The target is the nucleoid-associated protein KQ51_00361 from Mycoplasmatota.

Target sequence: MNPSMMKKLQKMQKDMVSAQKELEASIFYGSAGGKMVTVEFTGDKRMQNVAIDPEAIESKEDIEMLQDTIIAAVNDCIKKIDQETESVMSQFTGGGIPGLF

Starting nanobody (VHH) binder, numbered sequentially along the chain: QVQLQESGGGLVQPGSSLRLSCAASGFTFGDYRMHWVRQAPGKGPEWVSSISHDGGILNYATSVKGRFSISRDNPSKTLYLQMNSLRPEDSAVYYCAAGPDFYGFGRGLEYDYRGQGTQVTVSS

This is the structural model for those sequences.
């Protein structure tokens, strides 16, 4: 295509890379069990912190429930990251789709 | 009648902390992504930070990351900005703003609602 189109594609690629970096640096919280468990991720899906309400755990019989709640909190957070990623990348889907395959 | 009322600004020395508040009314606060935007004299508006409707996603401009912390309390319809390690270049009128719950919306500085602002002055 013409040189003007090539410049537009180059700018879109640069903006997409910048948006991806900002997304990866964003902070995401997931929670479950009425905030019994809260997890903190950055948008690159690296967990930074786990917070467990000490009032929610009374005995070792609660371990299976805590495990399930942690899984739910993590999945909640990952879902938010995936949704935010889609929202950010939709700005570029008209011609510069990140996953071209 | 929508209202966004910022408070907590002031004159402080470099290295100080301030906590800004924004009281919201007249719209469903918990449905909106909230933003802090600042405007220094003679400059255009600059996006500072955003927080998703449920508080689960936080974004910061590179210039404030690690120093500023955004939070919200949906029951009290209040948005906050904790500003630590303040610098002279942080001096500006700070506005809270509300927009649709999309990541990219706030960075375009296009908001449904915007407050009147609170002055923050950091002077050595």
């Amino acid at each position: 295509m013409n040189p003007s189109m090539m410049k537009k594609l180059q700018k879109m690629q640069k903006d997409m890379v910048s948006a991806q970096k900002e997304l990866e640096a964003s902070i995401f919280y997931g929670s479950a069990g009425g905030k019994m468990v809260t997890v903190e991720f950055t948008g690159d899906k690296r967990m930074q912190n786990v917070a467990i309400d000490p009032e929610a755990i009374e005995s070792k019989e609660d371990i299976e429930m805590l495990q399930d709640t942690i899984i739910a909190a993590v999945n909640d957070c990952i879902k938010k990251i995936d949704q935010e990623t889609e929202s950010v990348m939709s700005q570029f889907t008209g011609g510069g789709i990140p996953g071209l395959f | 009648q929508v209202q966004l009322q910022e408070s907590g600004g002031g004159l402080v020395q470099p290295g100080s902390s301030l906590r800004l508040s924004c009281a919201a009314s007249g719209f469903t606060f918990g449905d909106y992504r909230m933003h802090w935007v600042r405007q220094a004299p003679g400059k255009g508006p600059e996006w500072v930070s955003s927080i998703s409707h449920d508080g689960g996603i936080l974004n910061y401009a590179t210039s404030v990351k690690g120093r500023f912390s955004i939070s919200r309390d949906n029951p009290s319809k209040t948005l906050y900005l904790q500003m630590n390690s303040l610098r002279p270049e942080d001096s500006a009128v700070y506005y809270c703003a509300a927009g649709p719950d999309f990541y990219g919306f706030g960075r375009g500085l296009e908001y449904d609602y915007r407050g009147q602002g609170t002055q923050v002055t950091v002077s050595s």

Every structure and every verdict on binding here comes from prediction, not measurement.

Trial 1 mutates the binder's Leu58 to Met, in CDR2. Taken on its own, this mutation is predicted to strongly disfavor binding. Leu58 forms a backbone-to-backbone hydrogen bond with Ile27, on a strand of the target, and rests its side chain against Ile27 and Tyr29 of that strand. With methionine, no reliable bound arrangement emerges, so there are no new contacts to read. Methionine is also hydrophobic, but it is longer and more flexible, and may fit this surface less snugly. The starting design remains the running best.

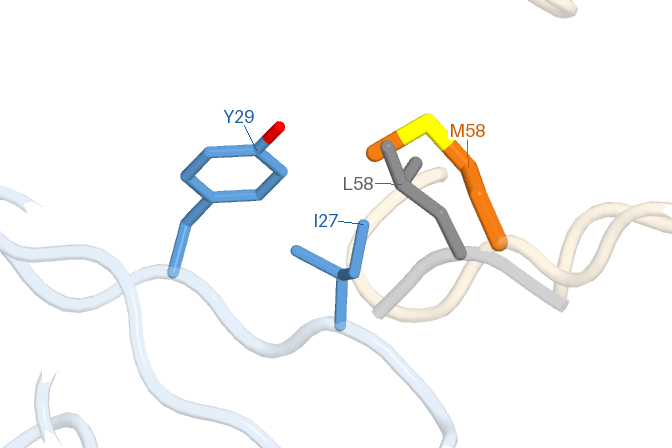
Leu58 to Met, with the old side chain in gray, the new one in orange and target residues Ile27 and Tyr29 in blue. Only one of the repeated predictions is pictured each time, with dashes for its possible hydrogen bonds; the text counts only contacts that most of the models share.

Trial 2 changes the binder's Arg107 to Thr, in CDR3. In the model, this renders the binder less sticky toward the target. Arg107 lies against Glu22 on a target helix and forms a salt bridge with it. The threonine variant cannot be placed with confidence, but a short, neutral side chain cannot make that charge pair, which plausibly accounts for the loss. Arg107 stays.

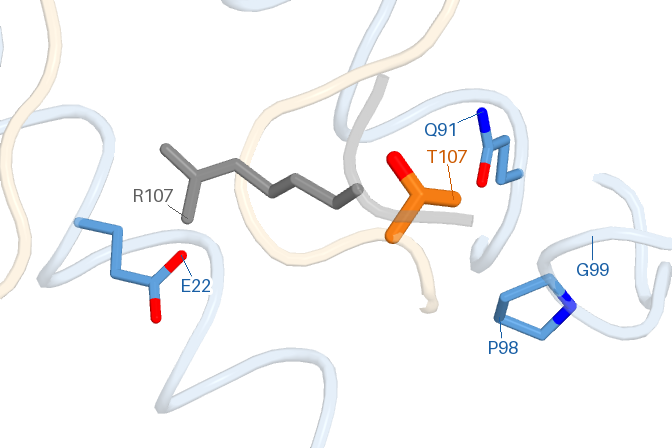
Arg107 to Thr, with target residues Glu22, Gln91, Pro98 and Gly99.

Trial 3 mutates the binder's Leu58 to Phe. Computationally, this variant binds very unfavorably compared with the running best. Leucine's fit against the target's Ile27 and Tyr29 gives way to a complex too uncertain to interpret. An aromatic ring might seem a natural partner for tyrosine, but it is broad and rigid, and may be hard to seat where the two backbones meet. The mutation is dropped.

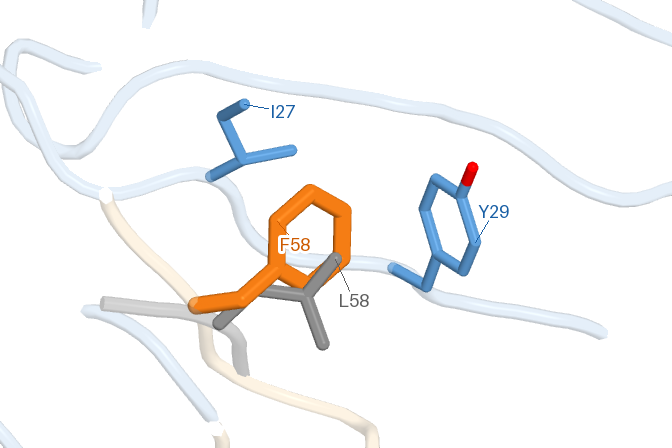
Leu58 to Phe, with target residues Ile27 and Tyr29.

Trial 4 changes the binder's Leu58 to Ile. This pushes predicted binding sharply downward. The model no longer settles on a position for the binder, where leucine had sat against the target's Ile27 and Tyr29. Isoleucine has the same atoms as leucine but branches one carbon closer to the backbone, which suggests that shape matters here beyond size and hydrophobicity. Leucine is retained.

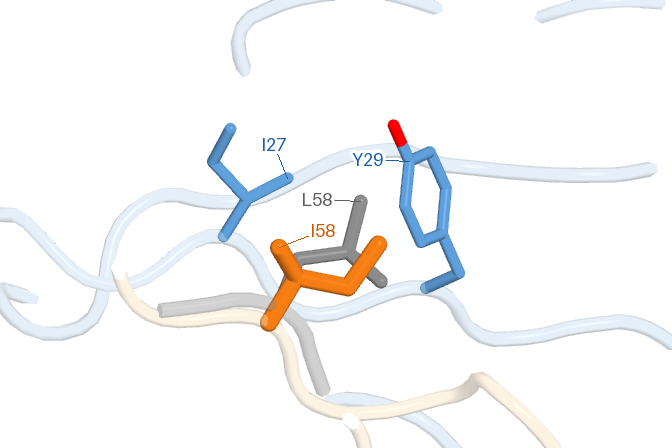
Leu58 to Ile, with target residues Ile27 and Tyr29.

Trial 5 mutates the binder's Leu58 to Asp. This variant is expected to bind the target far less avidly than the running best. It yields no dependable structure of the complex. Aspartate offers little nonpolar surface to the target's Ile27 and Tyr29, and stripping water from its charge to put it in leucine's place would probably be costly. The starting design still leads.

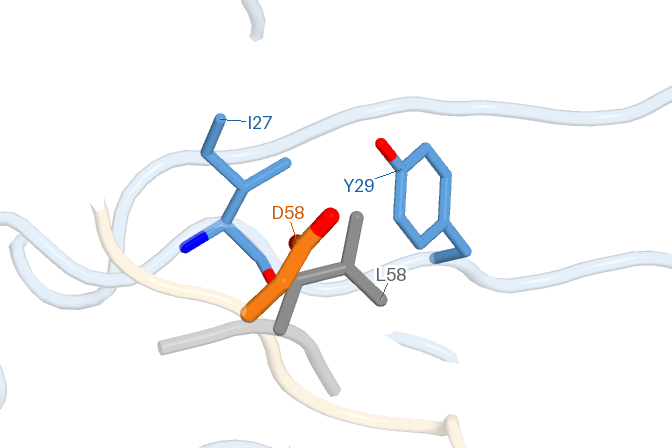
Leu58 to Asp, with target residues Ile27 and Tyr29.

Trial 6 changes the binder's Tyr103 to Thr, in CDR3. By itself, the mutation appears to favor binding in the prediction. Tyr103 leans on Glu84 and Val88 of a target helix, whereas threonine only grazes the target's Ser87 and Gln91. Meanwhile, the binder's Phe105 gains contact with the target's Glu22. Removing the bulky ring may let the loop settle better, so a mutation is worth judging by its neighbors' contacts as well as its own. Thr103 is carried forward in the new running best.

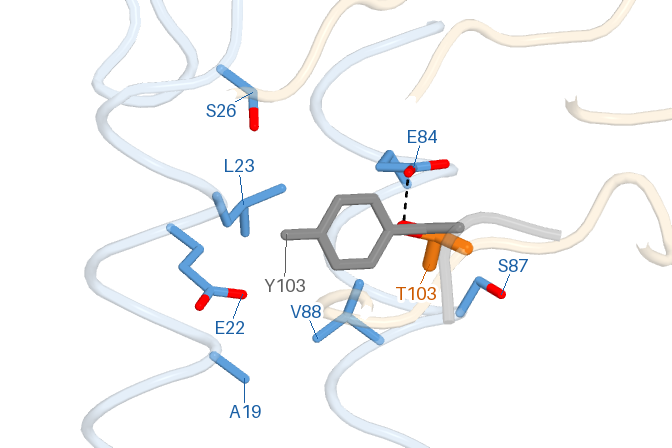
Tyr103 to Thr, with target residues including Glu22, Glu84, Ser87 and Val88.

Trial 7 mutates the binder's adjacent Gly104 to Lys. The change makes the modelled binder much less sticky toward the target. Gly104 only brushes the target's Val88, and the lysine variant has no trustworthy placement. A residue with little contact can still matter: glycine may allow a backbone bend or a close approach that a long, charged side chain prevents. Gly104 is kept.

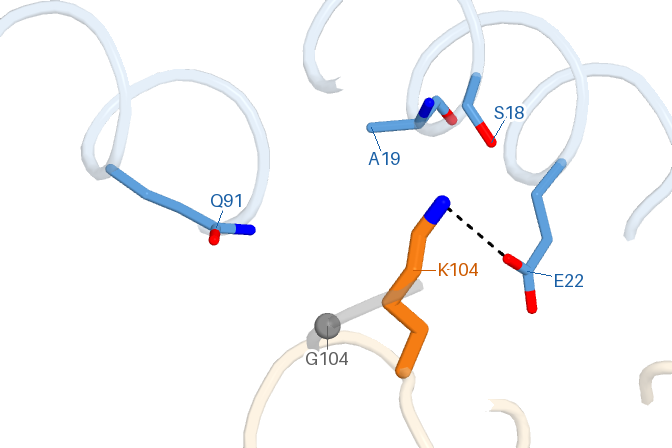
Gly104 to Lys, with target residues Ser18, Ala19, Glu22 and Gln91.

Trial 8 changes the binder's Ile57 to Val, in CDR2. By computation, the variant binds unfavorably compared with the running best. Ile57 spans two parts of the target, touching Phe28 on the strand and Glu84 on a helix. Valine, one carbon smaller, keeps Phe28 but loses Glu84, so the extra reach seems to be useful. Ile57 stays.

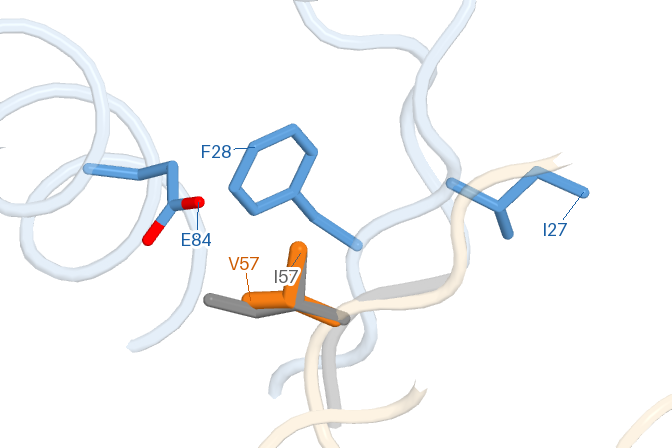
Ile57 to Val, with target residues Ile27, Phe28 and Glu84.

Trial 9 repeats Leu58 to Ile, now in the binder carrying Thr103. It drives predicted binding steeply down. Leucine's contacts with the target's Ile27 and Tyr29 are again replaced by an unresolved complex. The gain in CDR3 evidently does not make this CDR2 position tolerant of different branching, and the running best is unchanged.

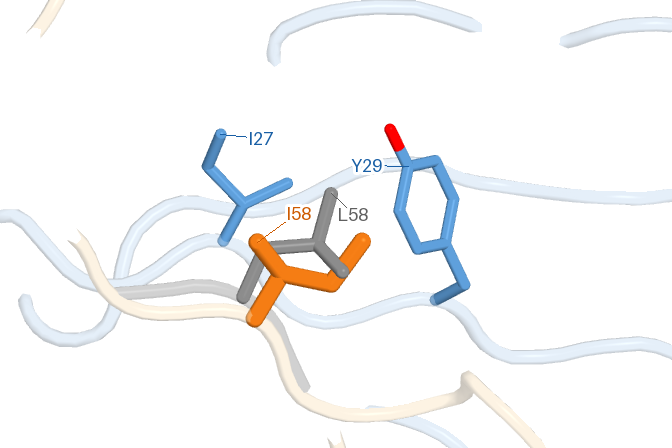
Leu58 to Ile in trial 9, with target residues Ile27 and Tyr29.

Trial 10 mutates the binder's Leu58 to Ser. According to the prediction, this binder should hold the target far less avidly than the running best. No credible bound structure results. Serine is small and polar, and probably cannot cover the target's Ile27 and Tyr29 as leucine does. Since it is neutral, the result also suggests that charge need not have been aspartate's only problem. Serine is discarded.

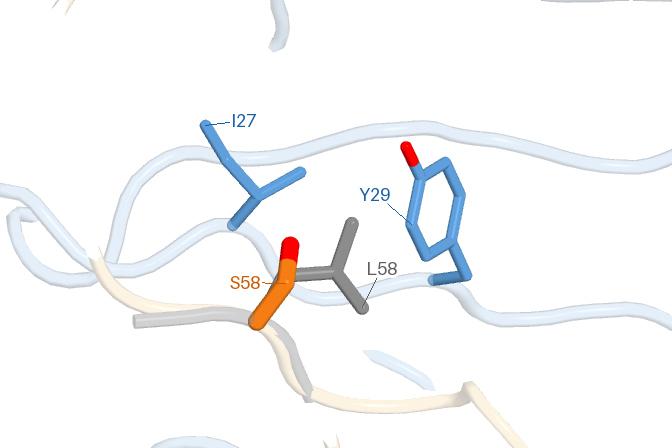
Leu58 to Ser, with target residues Ile27 and Tyr29.

Trial 11 changes the binder's Gly56 to Asp, in CDR2. Taken alone, the mutation is predicted to strongly favor binding. Gly56 offers a hydrogen bond between its backbone and that of the target's Tyr29. Aspartate preserves this bond, nestles against Tyr29 and the target's helical Lys80, and forms a salt bridge with the lysine. The gain likely comes from adding a complementary charge where there was no side chain, without disturbing the backbone pairing. Asp56 joins Thr103 in the running best.

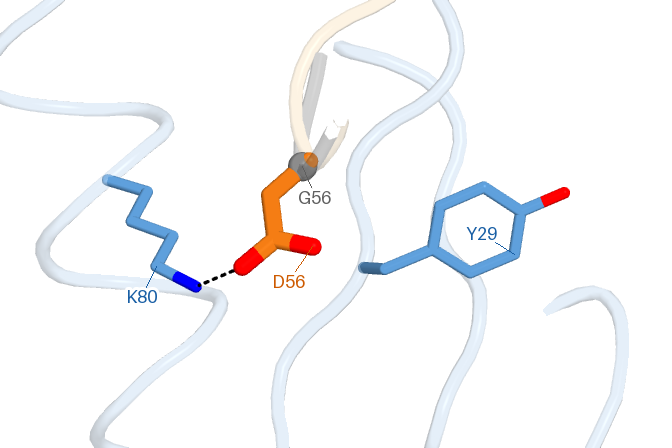
Gly56 to Asp, with target residues Tyr29 and Lys80.

Trial 12 repeats Leu58 to Phe on this updated binder. In the model, it leaves the binder far less sticky toward the target. This time the contacts can be read: phenylalanine keeps the backbone bond to the target's Ile27 and still touches Ile27 and Tyr29, but the binder shifts. Its Arg107 loses the salt bridge to the target's Glu22, and its Lys65 and Phe105 come away from the target's Ala25 and Val88, respectively.

In exchange, the binder's Asn59 and Phe105 meet the target's Ser26, and Asn59 hydrogen bonds to the backbone of Glu22. The larger ring seems to be accommodated at the expense of more valuable contacts elsewhere. Leu58 remains.

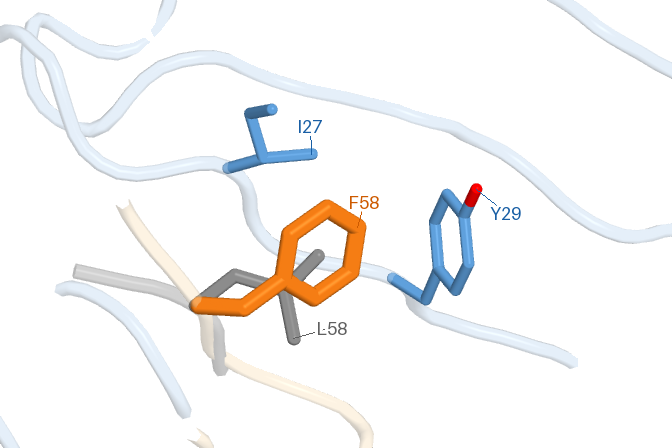
Leu58 to Phe in trial 12, with target residues Ile27 and Tyr29.

Trial 13 mutates the binder's Arg33 to His, in CDR1. Its computed binding compares very unfavorably with that of the running best. Arg33 forms a salt bridge with the target's Glu84, while histidine makes no lasting contact. The binder also moves, and its Lys65 trades packing against the target's Ala25 for a hydrogen bond to that residue's backbone. Histidine is shorter and mostly uncharged at neutral pH, so it probably lacks both the reach and the charge to anchor here. Arg33 is retained.

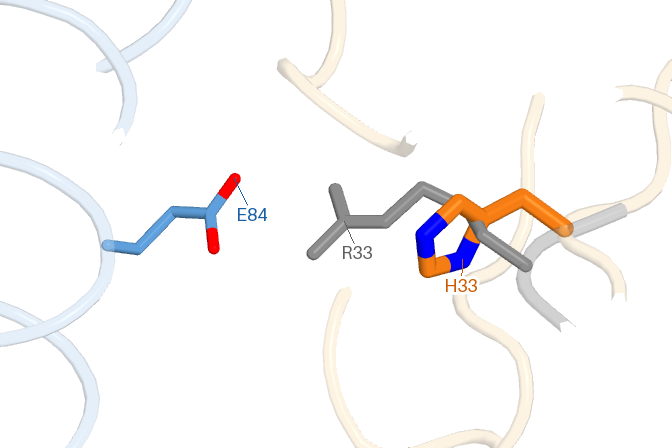
Arg33 to His, with target residue Glu84.

Trial 14 changes the binder's Asp101 to Lys, in CDR3. This pushes predicted binding downward. Neither residue keeps a consistent contact with the target, so the contacts do not explain the result. Reversing the charge might alter the loop's shape or its electrostatics. Asp101 stays.

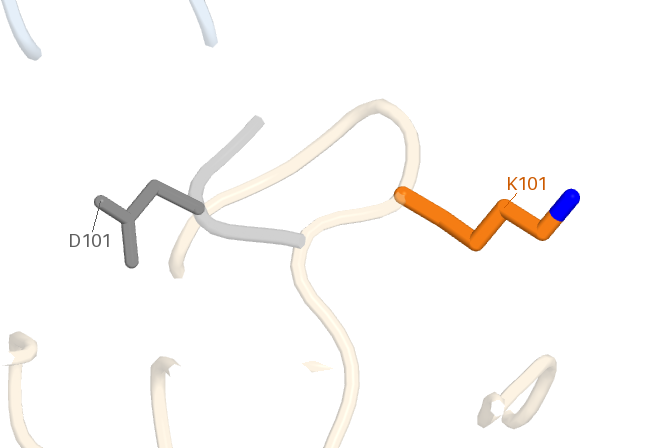
Asp101 to Lys, with the old binder laid onto the new pose and no target residue close enough to draw.

Trial 15 mutates the binder's Phe102 to Met, also in CDR3. The variant is expected to bind about as avidly as the running best. Phenylalanine skims the target's Ser87, and methionine makes a backbone hydrogen bond to it. Such a bond requires no particular side chain, which may be why the exchange matters little. The running best keeps Phe102.

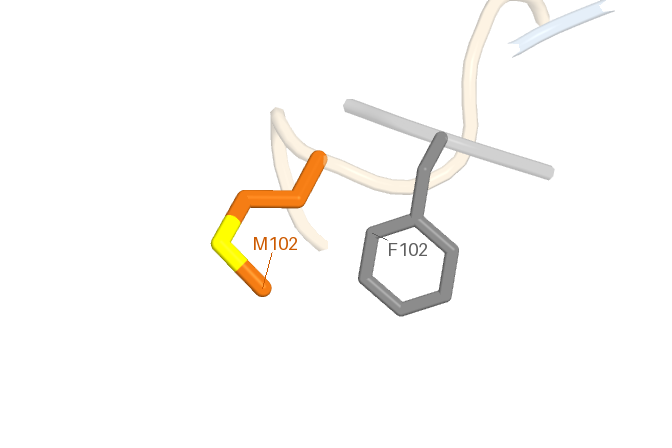
Phe102 to Met, with the old binder overlaid on the new pose and no target residue near enough to show.

Trial 16 changes the binder's Leu109 to Val, in CDR3. On its own, the mutation appears to favor binding in the model. Neither side chain stays in contact with the target, but new contacts arise elsewhere: the binder's framework Trp47 settles against the target's Glu22, and its Asn59 hydrogen bonds to the target's Glu84. The effect is presumably indirect, with the smaller residue adjusting how CDR3 sits against the rest of the nanobody. Val109 is carried forward.

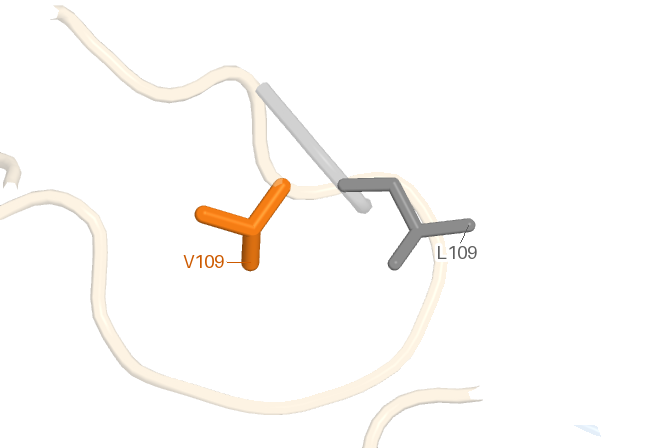
Leu109 to Val, with the old binder laid onto the new pose and no target residue within drawing distance.

The best design overall combines Gly56 to Asp, Tyr103 to Thr and Leu109 to Val. It is predicted to bind far better than the start, and its interface is modelled with confidence.

Its sequence is: QVQLQESGGGLVQPGSSLRLSCAASGFTFGDYRMHWVRQAPGKGPEWVSSISHDGDILNYATSVKGRFSISRDNPSKTLYLQMNSLRPEDSAVYYCAAGPDFTGFGRGVEYDYRGQGTQVTVSS

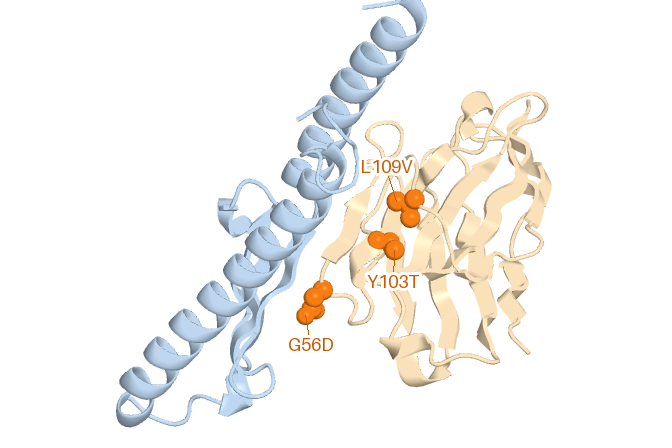
The whole final complex, with the target in pale blue, the binder in pale orange and the side chains that differ from the start as orange spheres.

For this target, the predictions favor a binder whose CDR2 pairs with the strand running from Ile27 to Tyr29, through the backbones of binder positions 56 and 58. Position 56 does much better with aspartate, which reaches the target's Lys80, than with glycine. Position 57 prefers isoleucine, long enough to touch both Phe28 and Glu84 of the target. Position 58 seems to need leucine's particular shape, since methionine, phenylalanine, isoleucine, aspartate and serine all fare far worse.

Around that strand, the predictions favor long, positive side chains facing the acidic residues of the target's helices: binder Arg33 for Glu84 and binder Arg107 for Glu22. In the final model, the binder's Phe105 lies across the target's Glu22, Leu23, Glu84 and Val88, with further contacts from the binder's Trp47, Asn59 and Lys65, though none of these four binder residues is tested by mutation. In CDR3, the smaller threonine at 103 and valine at 109 are preferred, while position 102 accepts either phenylalanine or methionine. The changes to avoid are replacing the binder's Leu58, shortening Ile57, giving up either arginine's salt bridge, and placing lysine at 101 or 104.